# Fitting a helical minibinder to a bleomycin resistance protein

How do you cover a greasy patch of protein when charged groups sit right beside it? On the bleomycin resistance protein from Azospirillaceae, exposed strands mix leucine, isoleucine and alanine with arginine and glutamate, while the flanking regions offer rings and backbone groups. A binder has to bury the nonpolar surface without stranding the polar atoms.

The target sequence: MAVRMEQVAPVLPVRDLQAALAHYRRLGFEASAYDDTAADPDYGFLSWGGVSLHLARVPDLDPASSVSACYLYVSDADALHAAWLAAGAGGRLTAPADTPYGLREFAHIDPDGNLLRLGAPLPPDGP

The starting minibinder, 90 residues long: SKLEKLRKLTEAYIEQIKEFVKEENNKQAYFYAGMAADIMIKELDNVDDLDAIIELFEYFAEQLNEIFDSEEGKEFIKTLKDTFEEAVNQ

The two are predicted to dock like this:
């Protein structure tokens, strides 16, 4: 019988799990801790539609040493960027720009140094 | 140092971008250039020497200018420069 892979969830290391859960909730993710009865949980789950990410607590993380990155394909980069800018969460956002690989794209760097790149298919460039 | 590691990483991206262009895989070359540029934006908050990151990005853009000789490539280099300059002013 053929083995199937079912889905993937990138794991983002964060220094403070509760702060990171709050950050991603402000961005619009559903966010919960594993074992939410613990006083200091060390693992979390993010979801948005069919997209899942995990958070792992690494209190001594050096954001400057992070190589954590993932690419999120989204339906509308400008709408998402505007919503994230208005949310006023921490970290950095770059301005959306068209790319020669067919995506309109921006980036978010969260406070723990995780790089998220977000791209949507370019709209048809008719006359 | 963190800056020295970033310089080495940037050189590694430049070499991989050159390989994609030799293979005529320009879309992957562009995608990798965008990734390297976003990494340098990320590092704006992580190093003490802002001028060194700016110089590294300018070096990177100059290398891309030698690698990409099409109008599409030149336009993308300008996009990367504009995005980086906006990030510096954030």
């Amino acid at each position: 019988m053929a083995v199937r892979m079912e889905q993937v969830a990138p794991v983002l290391p964060v220094r403070d799990l509760q702060a990171a859960l709050a950050h991603y909730r402000r961005l619009g993710f559903e966010a919960s801790a594993y074992d939410d009865t613990a006083a200091d949980p060390d693992y979390g789950f993010l979801s948005w539609g069919g997209v899942s990410l995990h958070l792992a607590r690494v209190p001594d993380l050096d954001p400057a040493s992070s190589v954590s990155a993932c690419y999120l394909y989204v339906s509308d980069a400008d709408a998402l960027h505007a919503a994230w800018l208005a949310a006023g969460a921490g970290g950095r956002l770059t301005a959306p720009a068209d790319t020669p690989y067919g995506l309109r794209e921006f980036a978010h760097i969260d406070p723990d140094g995780n790089l998220l790149r977000l791209g949507a298919p370019l709209p048809p460039d008719g006359p | 140092s963190k800056l020295e590691k970033l310089r080495k990483l940037t050189e590694a991206y430049i070499e991989q971008i050159k390989e994609f262009v030799k293979e005529e895989n320009n879309k992957q070359a562009y995608f990798y250039a965008g990734m390297a540029a976003d990494i340098m934006i990320k590092e704006l908050d992580n190093v003490d020497d802002l001028d060194a990151i700016i110089e590294l990005f300018e070096y990177f853009a100059e290398q891309l200018n030698e690698i990409f000789d099409s109008e599409e490539g030149k336009e993308f280099i300008k996009t990367l420069k504009d995005t980086f300059e906006e990030a510096v002013n954030q």

Every structure and outcome here is computed, and none comes from measurement. The binder meets the target mainly through helices 2 and 4. Each variant carries swaps chosen by a script and is compared with the incumbent, the best design so far.

## K42D, N46E and F76Q

What affinity change is expected from K42D, N46E and F76Q together? A large decrease. In the incumbent, K42 hydrogen-bonds to the backbone of target P63 and S66, N46 touches target A64, and F76 covers target T99 and P100. The variant cannot be placed reliably on the target, and no single swap can be blamed.

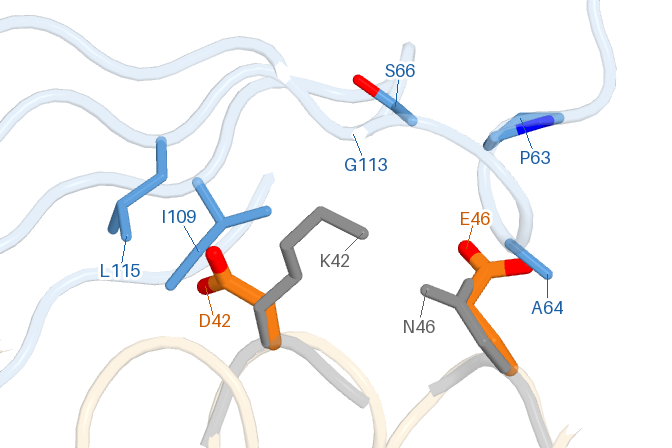
K42D and N46E laid onto the earlier pose near target P63, A64 and S66, with old side chains gray, new ones orange and target residues blue. The close-ups each come from a single predicted structure, whose polar contacts are dashed; some don't hold up in repeat predictions, and the text doesn't count them.

## F76Y

Should we expect F76Y to boost binding? No, expect little change. On helix 4, tyrosine keeps the contacts with target T99 and P100 and adds packing and a hydrogen bond to target Y101. That bond may only repay the cost of taking the hydroxyl out of water. The starting design stays.

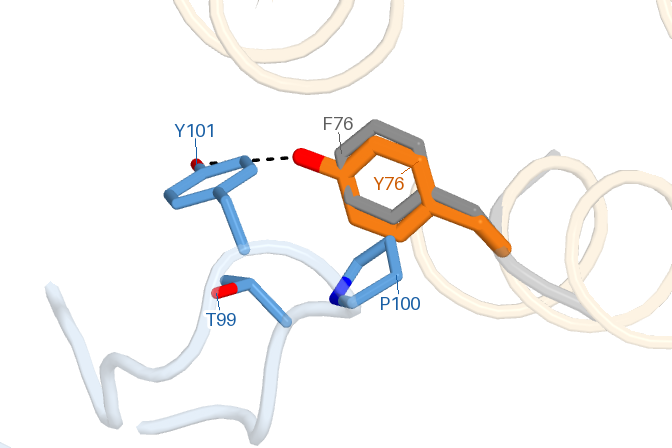
F76Y beside target T99, P100 and Y101.

## D38E

Does D38E leave binding unchanged? No, predicted binding goes down. On helix 2, D38 touches target L115 and forms a salt bridge with target R117, but lies near the target's negatively charged E105. Glutamate keeps all this and reaches target A107, while binder K42 loses its packing against target S66. A longer acid may simply push charge further into an awkward spot.

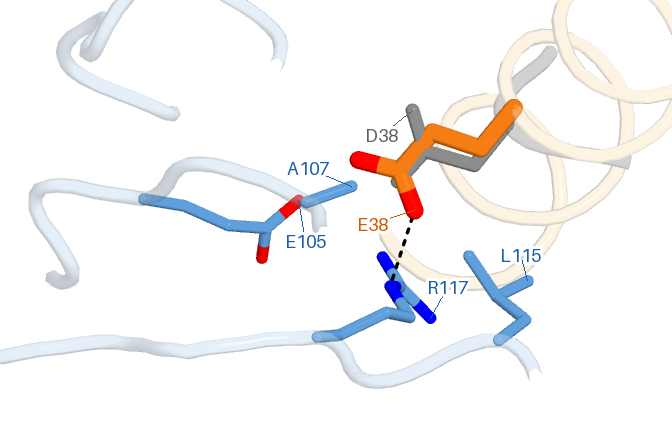
D38E among target E105, A107, L115 and R117.

## F31L

Would F31L help or hurt the interaction? It is predicted to hurt. The binder's F31, on helix 2, rests against target Y71 and Y101. Leucine keeps only Y101, which binder K27 now touches too. The smaller side chain seems unable to span the gap between the tyrosines.

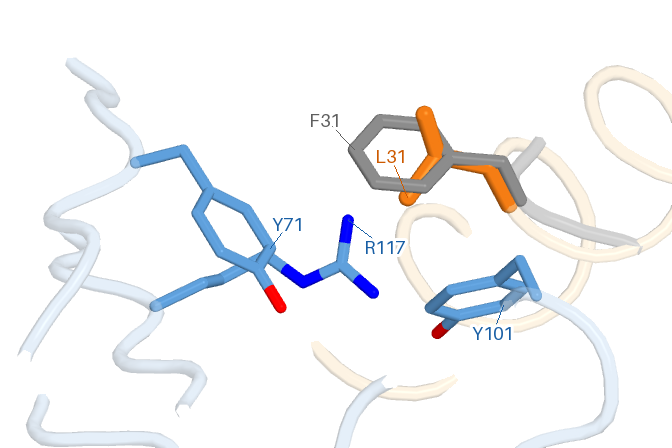
F31L with target Y71, Y101 and R117.

## A87Q

What does A87Q mean for binding? A predicted enhancement. Near the end of helix 4, alanine offers only a backbone hydrogen bond to target R92. Glutamine keeps it, adds hydrogen bonds to target R92 and the L93 backbone, and leans on target T94.

Binder Q90 gives up its own bonds to R92 and L93, so the gain may come from making them from a firmer, helical position. A87Q joins the incumbent.

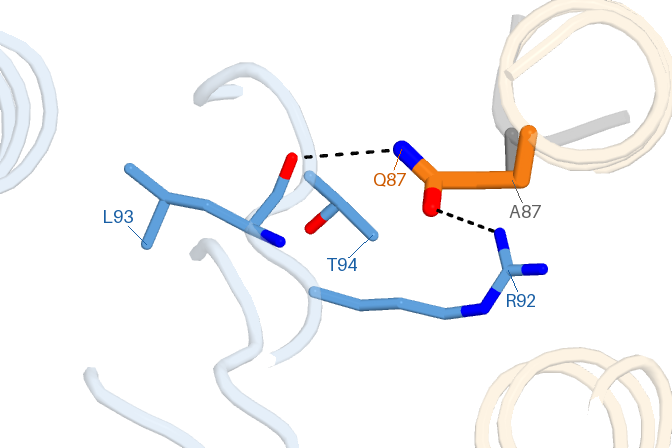
A87Q beside target R92, L93 and T94.

## F31W

What affinity change is expected from F31W? None to speak of. Tryptophan holds on to target Y71 and Y101 and also reaches target L103. Taken with the leucine result, this suggests that an aromatic ring spanning the tyrosines is enough. F31 stays.

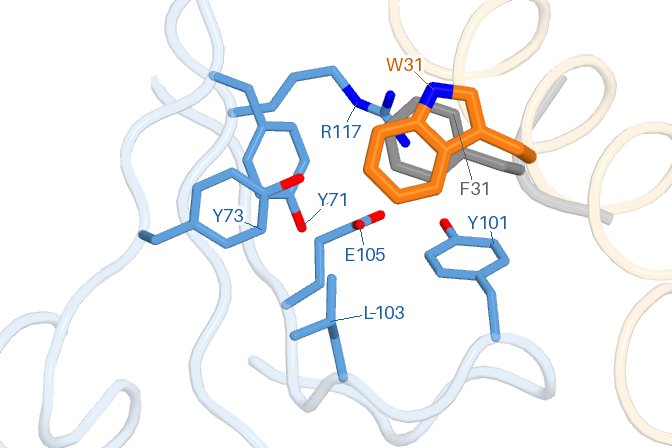
F31W among target Y71, Y101 and L103.

## D45Q, N46V and T79Y

Should we expect a boost from D45Q, N46V and T79Y? No, expect a steep decline. Binder Q45 gains contact with target I109 and the D110 backbone, V46 adds target P63, and Y79 settles on target A97. However, the salt bridge from D45 to target R92 disappears, and binder F76 leaves target T99. The lost charge pair is a plausible cause, though no variant isolates it.

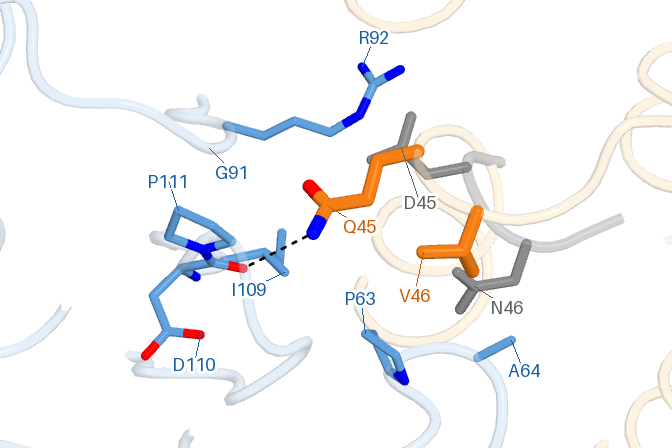
D45Q and N46V near target P63, A64, R92, I109 and D110.

## D38E alongside Q87

Does D38E leave binding unchanged now that the binder carries Q87? No, computed binding falls again. Glutamate touches target A107 and L115 and remains near target E105, this time without the salt bridge to R117. Binder I41 also loses target T94, and F76 loses target Y101. Lengthening the acid appears to leave the repulsion unresolved.

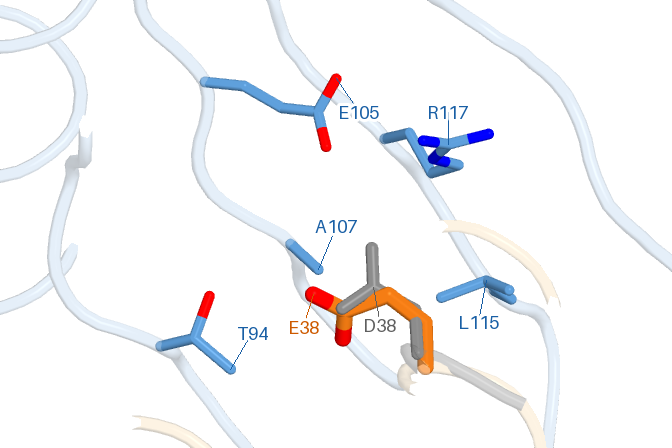
D38E with target T94, E105, A107, L115 and R117.

## K27Y

Would K27Y help or hurt? Neither, really, in the prediction. Lysine and tyrosine both lie against target Y101 from this spot on helix 2. The ring finds no new partner, and K27 stays.

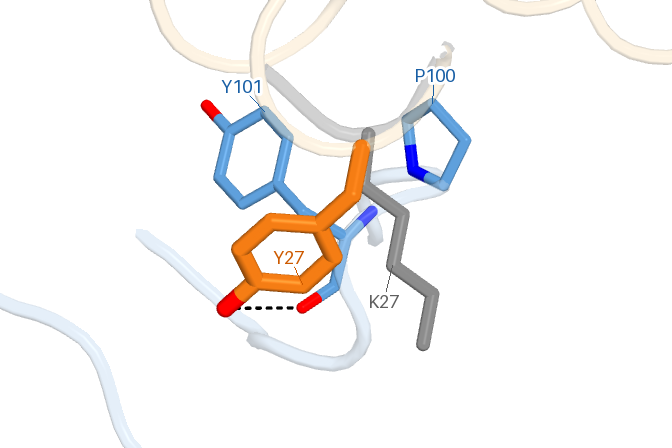
K27Y beside target P100 and Y101.

## I41R, L44W and N46R

What do I41R, L44W and N46R together mean for binding? A sharp predicted reduction. The original helix 2 residues touch target T94, R92 and A64, respectively, but the variant has no dependable bound arrangement to compare. Extra positive charge and bulk near target R92 could be responsible, though the individual effects cannot be separated.

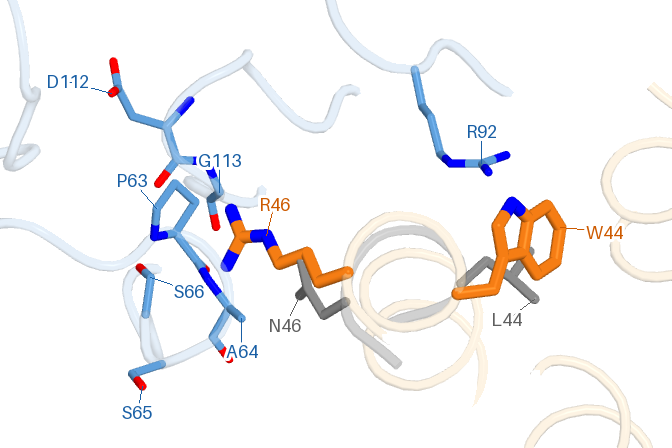
N46R and L44W laid onto the earlier pose near target P63, A64 and R92.

## Q87T

What affinity change is expected from Q87T? A large decrease. Threonine keeps the backbone hydrogen bond to target R92 and touches that residue, but loses glutamine's other bonds to target R92 and L93 and its contact with T94. Binder Q90 resumes its earlier bonds. Threonine is probably too short for the job, although the contacts do not fully explain so large a drop.

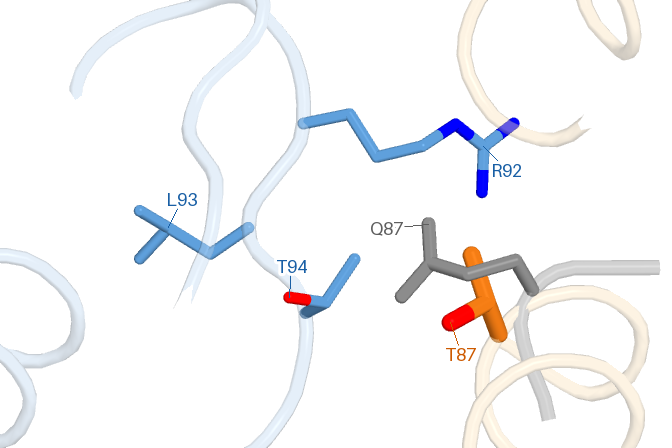
Q87T beside target R92, L93 and T94.

## G34A

Should we expect G34A to boost binding? No, expect much the same. On helix 2, glycine only grazes target Y101 and R117. Alanine's methyl group meets Y101 properly, but binder F76 loses touch with that same tyrosine, so the changes may cancel. G34 stays.

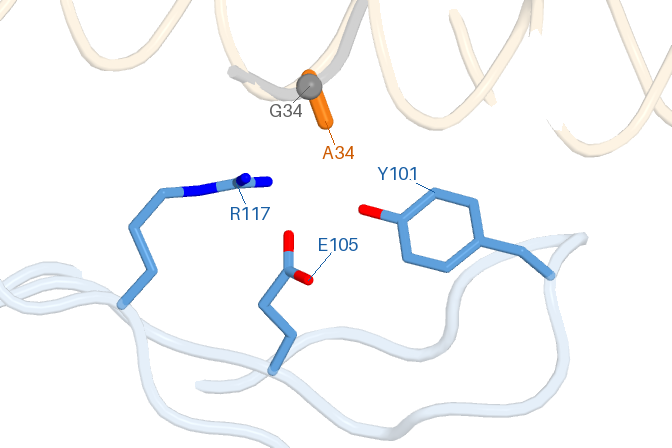
G34A near target Y101, E105 and R117.

## N46Y

Does N46Y leave binding unchanged? No, predicted binding goes up. Asparagine on helix 2 touches only target A64, whereas tyrosine spreads across target P63, A64 and G113. The broad ring probably covers this edge of the site well enough to outweigh binder I41's lost contact with target T94. The incumbent now carries N46Y and A87Q.

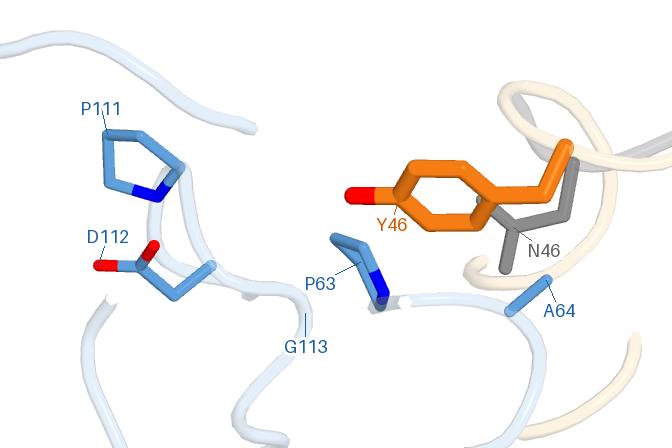
N46Y with target P63, A64, P111 and G113.

## M35E, D38F and F76Y

Would M35E, D38F and F76Y together help or hurt? They are predicted to help. On helix 2, E35 gives up methionine's contact with target L115 and forms a salt bridge with target R117, the job D38 used to do. F38 lies across target T94, A107, L115 and R117, and brings no charge to repel target E105. Y76 again hydrogen-bonds to target Y101.

Nearby, binder F31 gains packing and a backbone hydrogen bond to target R117, I41 reaches target I109, and Y46 loses target G113. A reasonable reading is that moving the acid frees position 38 to cover nonpolar surface. F76Y alone made little difference earlier, but neither of the others is tested singly, so the credit belongs to the set. All three are carried forward.

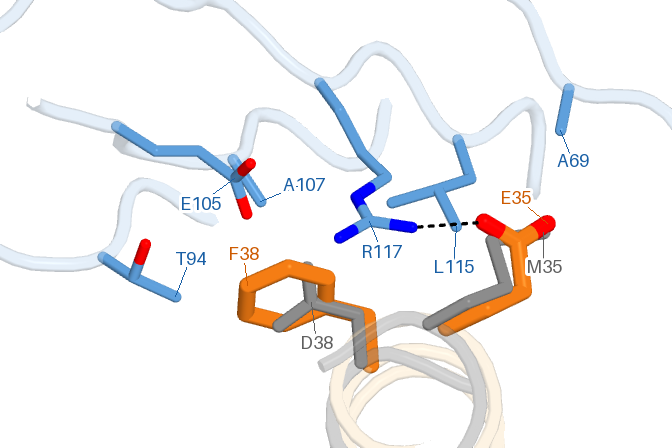
D38F and M35E among target T94, E105, A107, L115 and R117.

## E43Q

What does E43Q mean for binding? It is predicted to be essentially unaltered. This helix 2 position trades packing against target A64 for a hydrogen bond to its backbone. Meanwhile, binder K42 shifts a hydrogen bond from the backbone of target A64 to that of G113, and I41 loses target I109. It looks like an even exchange, and E43 stays.

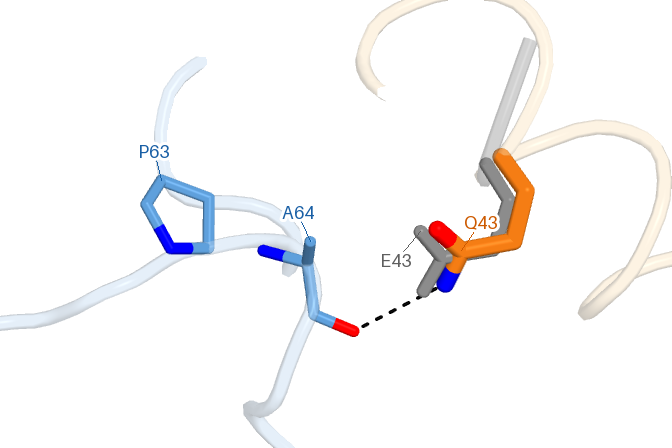
E43Q beside target P63 and A64.

## A37M

What affinity change is expected from A37M? Hardly any. Although position 37 is on helix 2, neither alanine nor methionine makes lasting contact with the target. The incumbent keeps A37.

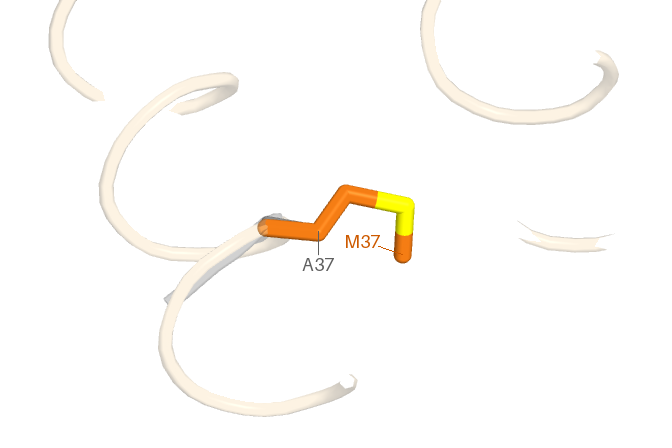
A37M, with no target residue close enough to be drawn.

## Y46R

Should we expect Y46R to boost binding? No, expect a large decline. In the incumbent, Y46 rests on target P63 and A64 and hydrogen-bonds to the backbone of target P111. Arginine engages only A64, through packing and a bond to its backbone.

Binder K42 also loses its bonds to the target's P63 and A64 backbone while gaining one to G113, and I41 leaves target I109. A flexible positive side chain one helical turn from K42 may unsettle that lysine as well as giving up the ring's coverage. Y46 stays.

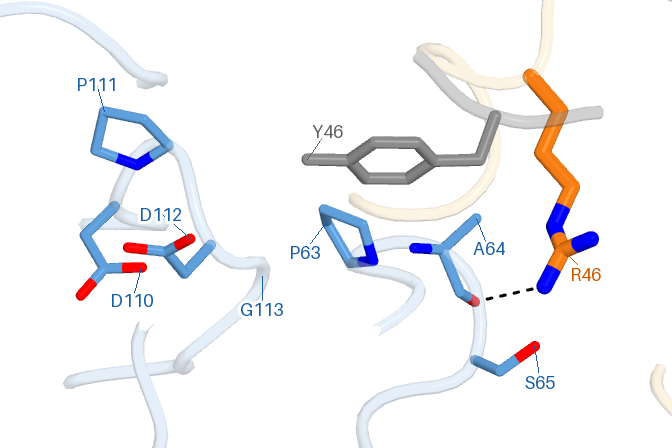
Y46R near target P63, A64, P111 and G113.

## The design with M35E, D38F, N46Y, F76Y and A87Q

The best design overall carries these five swaps. It is predicted to bind far better than the starting minibinder, and its interface is modelled with confidence.

Its sequence: SKLEKLRKLTEAYIEQIKEFVKEENNKQAYFYAGEAAFIMIKELDYVDDLDAIIELFEYFAEQLNEIFDSEEGKEYIKTLKDTFEEQVNQ

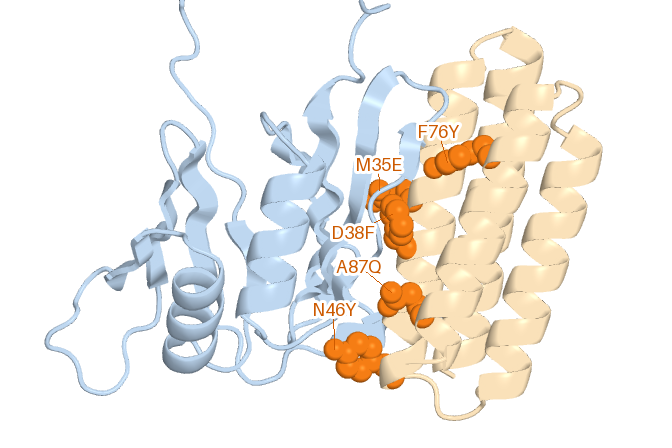
The whole final complex, with the target pale blue, the binder pale orange and the side chains that differ from the start shown as orange spheres.

## What this target wants

At the center, the predictions favor an aromatic ring at binder position 31 that spans target Y71 and Y101. They also favor phenylalanine at 38 over target A107 and L115, with glutamate at 35 pairing with target R117, a combination tested together with tyrosine at 76 against target T99, P100 and Y101.

At the edges, they favor glutamine at binder position 87, long enough to hydrogen-bond to target R92 and L93, and tyrosine at 46 against target P63 and A64. The best design also retains K42 for bonding to the target backbone and D45 for pairing with target R92, though neither is tested alone.

The predictions argue against a longer acid at binder position 38, leucine at 31, threonine at 87 and arginine at 46. Extra bulk at 27, 31, 34 or 37 brings no clear predicted gain, even where it adds a contact.